# Side-chain replacements in a minibinder for a WYL domain-containing protein

The target is a WYL domain-containing protein from Paenibacillus.

Target sequence: MLPWQKYTGRMVEIIYGDRSGQFSKRMIVIRSVQPDFIRAYCMERGAVRCFAIDRILAVQPVPSVKRTPSTSARQRELA

Starting binder: SIRMRMRRYFNIARRRLIALGASEKVLRKLDEREEKLKRFAPAFRKNPEQLETVVELIAAIVYKSQ

Folding the sequences together gives this model.
Amino acid sequence: MLPWQKYTGRMVEIIYGDRSGQFSKRMIVIRSVQPDFIRAYCMERGAVRCFAIDRILAVQPVPSVKRTPSTSARQRELA
Amino acid sequence: SIRMRMRRYFNIARRRLIALGASEKVLRKLDEREEKLKRFAPAFRKNPEQLETVVELIAAIVYKSQ
């Protein structure tokens, strides 16, 4: 049994089987945990979705060392 | 059968992880994923072509966890 509650707010990588029988790797940010499902922001869809816990085949937290493109490219010399 | 293919793909993945130096803890995690994947046998009977890829993705995730 995975302790999903401790991953709330974390970005995780999952292998998920949808209802159509398709399996895919997804990057999600967990928003809330319920007994049978989690609500998570799905990076690929750009929206919060519900993921049935019994359809999650594997999970790995994403290490925080992976930086998104961020602020240092926005420093500009104006003079 | 789908169940036999699952066992074969997980055996291959297990041997690869052993060759990469995976700990017994990691190998137990892989075995736990195999048990869970068996619950999806009906879906893989409908779409058997994706099974090998799914097992490889699971193994990669489990390996990253060490």

The structures and binding effects described here, however plausible, are computed rather than measured.

## The second helix beside target Phe23

The first variant changes binder Tyr9 to Glu and Phe44 to Leu. According to the prediction, the pair makes the binder better at holding the target. Position 9, on the first helix, has no steady target contact with either side chain. On the second helix, Leu44 rests against target Phe23 as Phe44 did, and binder Leu37 now reaches that ring too. Neither replacement can take the credit alone, and both carry forward.

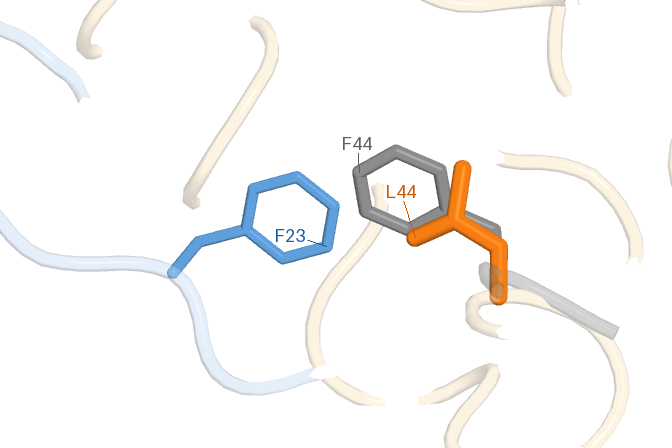
Phe44 to Leu beside target Phe23, with the old side chain gray, the new one orange and the target residue blue. Here and below, any dashes link polar atoms that lie close in one sampled model; the description keeps to bonds found in a majority of the models.

Next comes binder Leu44 to Ile, and predicted binding improves again. Both side chains touch target Phe23, so the contacts offer no explanation, though isoleucine's branching nearer the backbone may fit the ring better. Ile44 is kept.

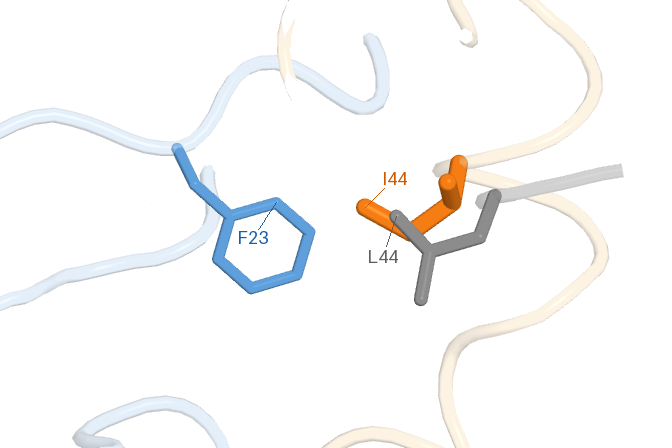
Leu44 to Ile, with target Phe23.

## The third helix over target Ile15 and Leu57

I read binder Ile58 to Asp as a large loss for predicted binding. Ile58 lies against target Leu57, whereas the Asp variant cannot be placed on the target with confidence. Burying a carboxylate against a hydrocarbon surface is probably too costly. Ile58 stays.

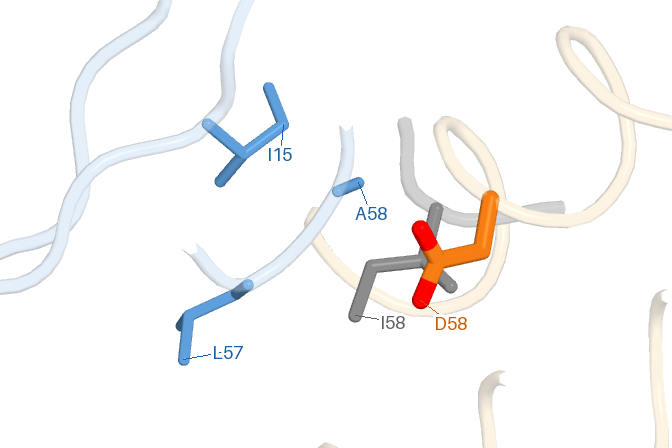
Ile58 to Asp, with target Ile15, Leu57 and Ala58.

With binder Leu57 to Lys, the variant is predicted to bind far worse than the best design so far. Lysine still touches target Ile15, and binder Gln50 gains contact with target Phe23, but the salt bridge from binder Lys64 to target Glu13 disappears. That loss may matter more than the local change. Leucine is retained.

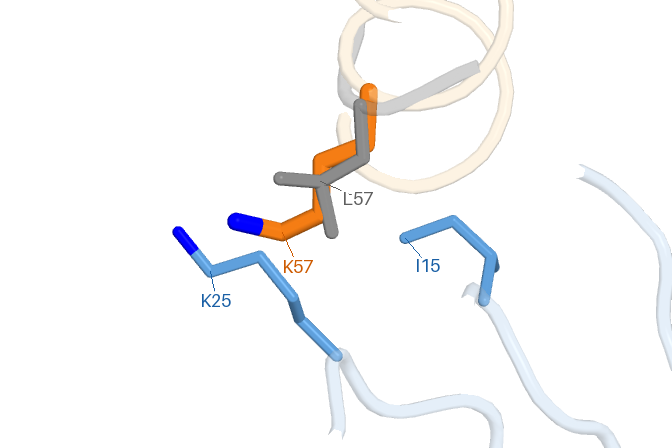
Binder Leu57 to Lys, with target Ile15 and Lys25.

Changing binder Gln50 to Ile together with Ile58 to His makes the binder much worse at holding the target in the prediction. Before, Gln50 hydrogen-bonds to the backbone of target Gly21 and Phe23, and Ile58 meets target Leu57. Afterwards, no reliable arrangement emerges. Either the missing amide or the polar histidine ring could be responsible, and neither replacement is kept.

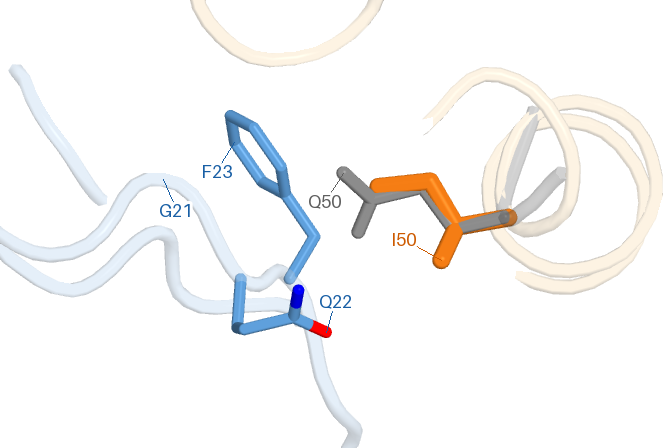
Gln50 to Ile, with the variant laid onto the earlier design's pose beside target Gly21, Gln22 and Phe23.

For binder Ile58 to Arg, computed binding is severely impaired. The contact with target Leu57 gives way to an uncertain placement, and the variant is dropped. Since both charges fare badly here, the position seems to need a nonpolar side chain.

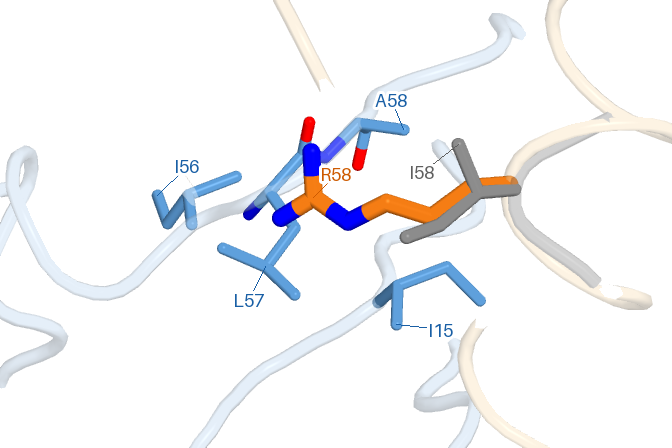
Ile58 to Arg, with the variant laid onto the earlier design's pose beside target Ile15, Ile56, Leu57 and Ala58.

## Along the second helix

As I see it, binder Ile44 to Tyr is a major loss for modelled binding. Isoleucine sits against target Phe23, but with tyrosine there is no dependable model of the complex. Alongside the Phe and Leu results, this suggests a preference for an aliphatic side chain over a bulky ring. Ile44 remains.

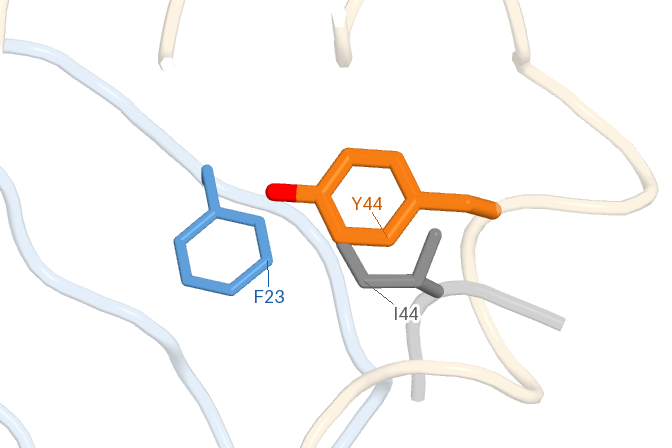
Ile44 to Tyr, with target Phe23.

The variant with binder Arg33 to Ala is predicted to bind far better than the best design so far. Arginine hydrogen-bonds to the backbone of target Leu57 and leans on target Ala58, while alanine only grazes that leucine. The contacts do not explain the gain; perhaps immobilizing and desolvating the arginine costs more than its hydrogen bond returns. Ala33 carries forward.

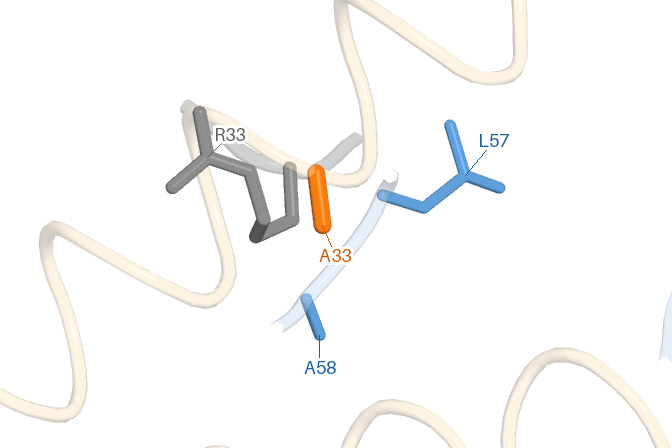
Arg33 to Ala, with target Leu57 and Ala58.

## The third helix against the target strands

According to the prediction, binder Gln50 to Ile alone makes the binder worse at holding the target. Hydrogen bonds to the backbone of target Gly21 and Phe23 give way to nonpolar contact with Phe23. Binder Phe40 picks up target Gly17, but binder Asn47 loses its hydrogen bond to target Gln22, and binder Lys64 its bridge to target Glu13. The target backbone here appears to favor a polar partner, and Gln50 stays.

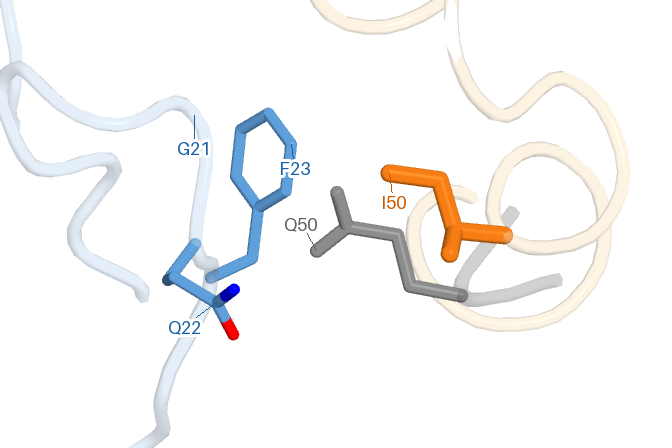
Gln50 to Ile, with target Gly21, Gln22 and Phe23.

With binder Val54 to Phe, expected binding is badly impaired. The ring keeps valine's contact with target Phe23 and adds Ser24. However, binder Leu37 leaves target Leu57, and hydrogen bonds vanish from binder Asn47 to target Gln22 and from binder Gln50 to target Gly21. The extra bulk may wedge the surfaces apart, and it is not carried forward.

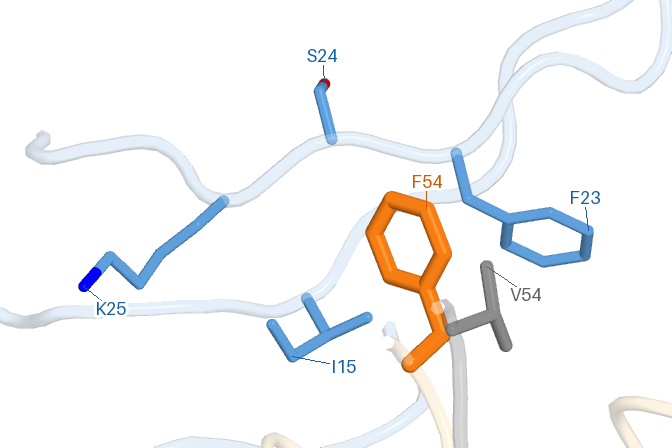
Val54 to Phe, with target Ile15, Phe23, Ser24 and Lys25.

I take binder Ala43 to Ile with Lys64 to Tyr as a large predicted loss for binding. Position 43 touches target Gly21 either way. Lys64 bridges to target Glu13 and contacts Gln60, despite the like charge of target Lys25 nearby; tyrosine merely brushes Gln60. Binder Leu37, Asn47 and Ile61 also lose target Leu57, Gln22 and Glu13, respectively. The missing salt bridge is a plausible cause, but the replacements are not tested separately. Both are dropped.

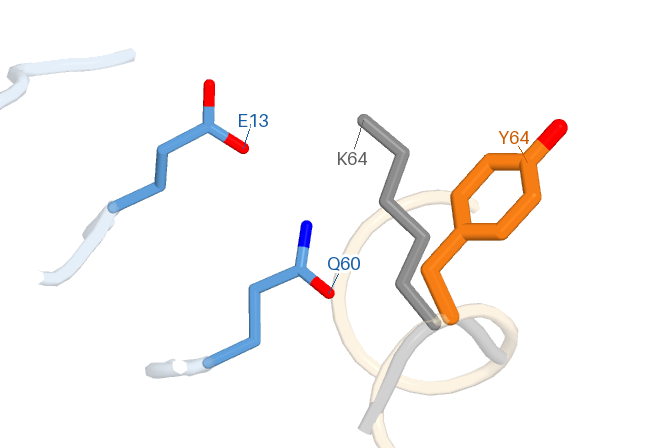
Lys64 to Tyr, with target Glu13 and Gln60.

## The hydrophobic patch and its rim

The variant with binder Phe40 to Trp is predicted to bind about as well as the best design so far. Both rings contact target Phe23 and Arg55, and tryptophan adds a hydrogen bond to the backbone of target Asp54 without evident benefit. Either aromatic seems to serve, and Phe40 remains.

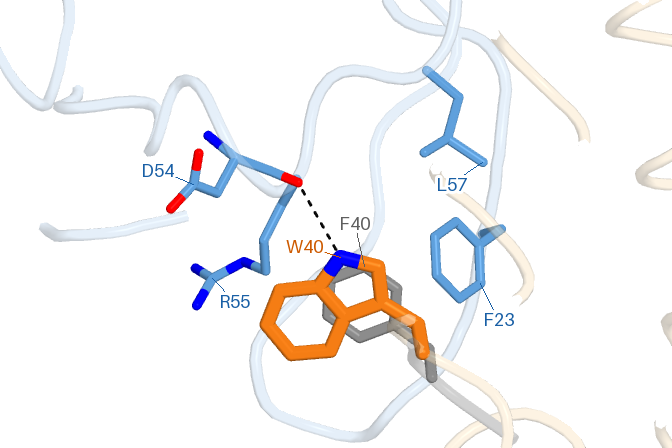
Phe40 to Trp, with target Phe23, Asp54, Arg55 and Leu57.

Changing binder Val62 to Asn leaves the predicted hold on the target essentially no better or worse. Both side chains only skim target Ala58, which may be why polarity is tolerated. Binder Phe40 gains target Gly17, binder Gln50 trades its hydrogen bond to target Phe23 for packing, and binder Asn47 loses its bond to target Gln22. Val62 stays.

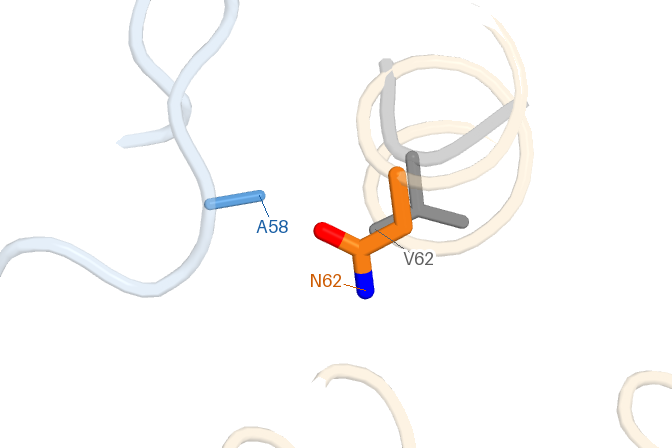
Val62 to Asn, with target Ala58.

For binder Leu37 to Tyr with Ala43 to Met, computed binding is roughly unchanged. Tyrosine keeps leucine's contacts with target Phe23 and Leu57, and methionine reaches target Ser20 as well as Gly21. Binder Ile44 loses target Phe23, however, so gains and losses may cancel. Neither replacement is kept.

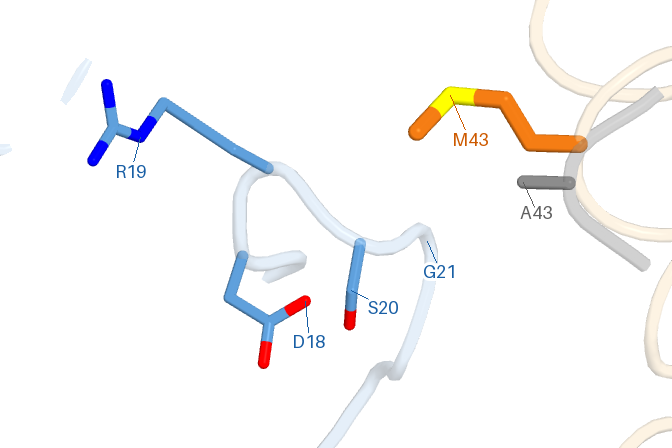
Ala43 to Met, with target Asp18, Arg19, Ser20 and Gly21.

Binder Leu57 to Lys returns, now alongside Ala33, and I read it as a non-event for predicted binding. Contact with target Ile15 persists, and this time the Lys64 salt bridge survives while binder Arg39 forms another with target Asp54. Binder Phe40, Asn47 and Gln50 change contacts as in the Asn62 variant, and binder Leu37 loses target Leu57. The cost of this lysine apparently depends on the rest of the interface. Leucine stays.

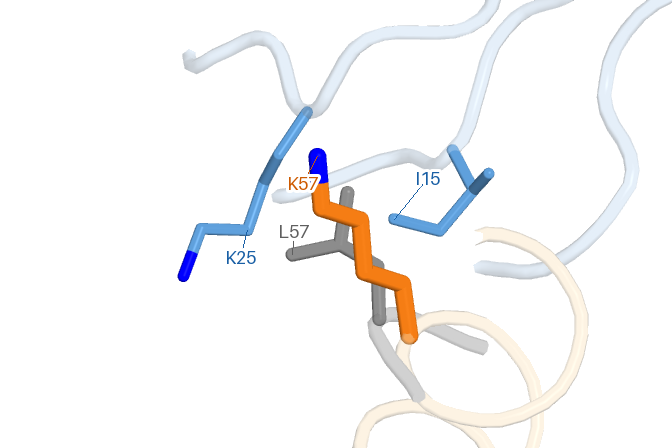
Binder Leu57 to Lys, shown with target Ile15 and Lys25.

The variant combining binder Ala43 to Leu and Val54 to Ala is predicted to bind better than the best design so far. Leu43 adds target Ser20 to the Gly21 contact, while Ala54 still touches target Phe23. Binder Gln50 gives up its hydrogen bond to target Gly21 and now packs against and bonds to target Gln22, which loses its bond to binder Asn47. Binder Phe40 gains target Gly17. A longer reach at 43 and less bulk at 54 may seat the helices better, though their contributions cannot be separated. Both are kept.

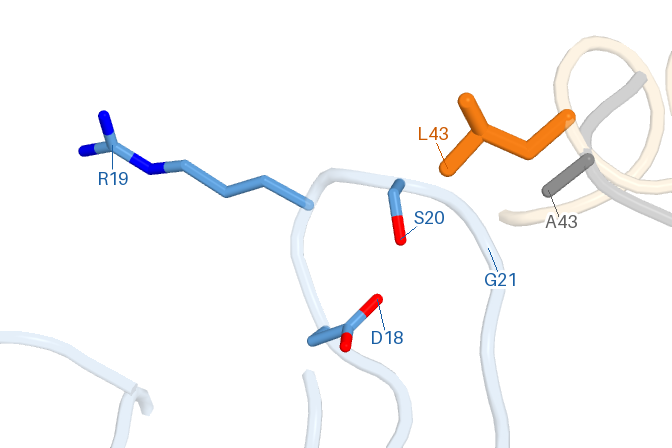
Ala43 to Leu, with target Asp18, Arg19, Ser20 and Gly21.

## The whole interface

The best design overall carries Tyr9 to Glu, Arg33 to Ala, Ala43 to Leu, Phe44 to Ile and Val54 to Ala. It is predicted to bind far better than the start, with a confidently modelled interface.

Final binder: SIRMRMRREFNIARRRLIALGASEKVLRKLDEAEEKLKRFAPLIRKNPEQLETAVELIAAIVYKSQ

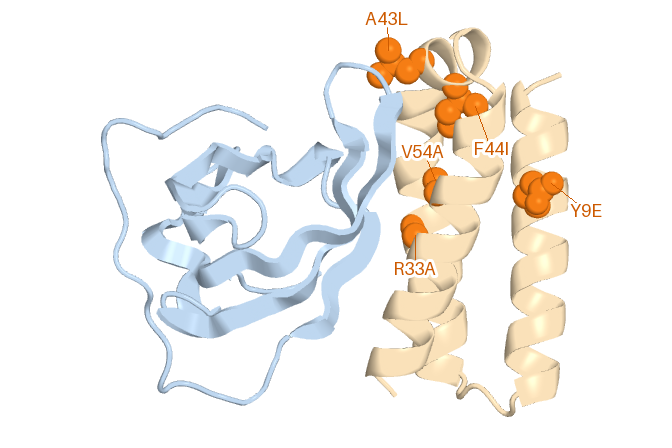
The final complex, with the target pale blue, the binder pale orange and side chains that differ from the start as orange spheres.

The predictions favor a hydrophobic face covering target Phe23, Ile15 and Leu57. On the binder's second helix, that means Leu37, an aromatic at 40 and Ile44. On its third, it means Leu57, Ile58 and Ile61. They also favor alanine over arginine at binder position 33, and Leu43 paired with a small Ala54. Polar contacts border this face: binder Gln50 bonds to the target strand around Gln22 and Phe23, and binder Lys64 pairs with target Glu13. Binder Lys36 bonds to the backbone of target Ile56, although it, like Ile61, is never varied.

In the binder, the predictions argue against charge at 58, bulky rings at 44 or 54, and removing the hydrogen-bonding side chain at 50. Lysine at 57 is tolerated in only one of the settings tried, and any replacement that disrupts the salt bridge to target Glu13 deserves caution.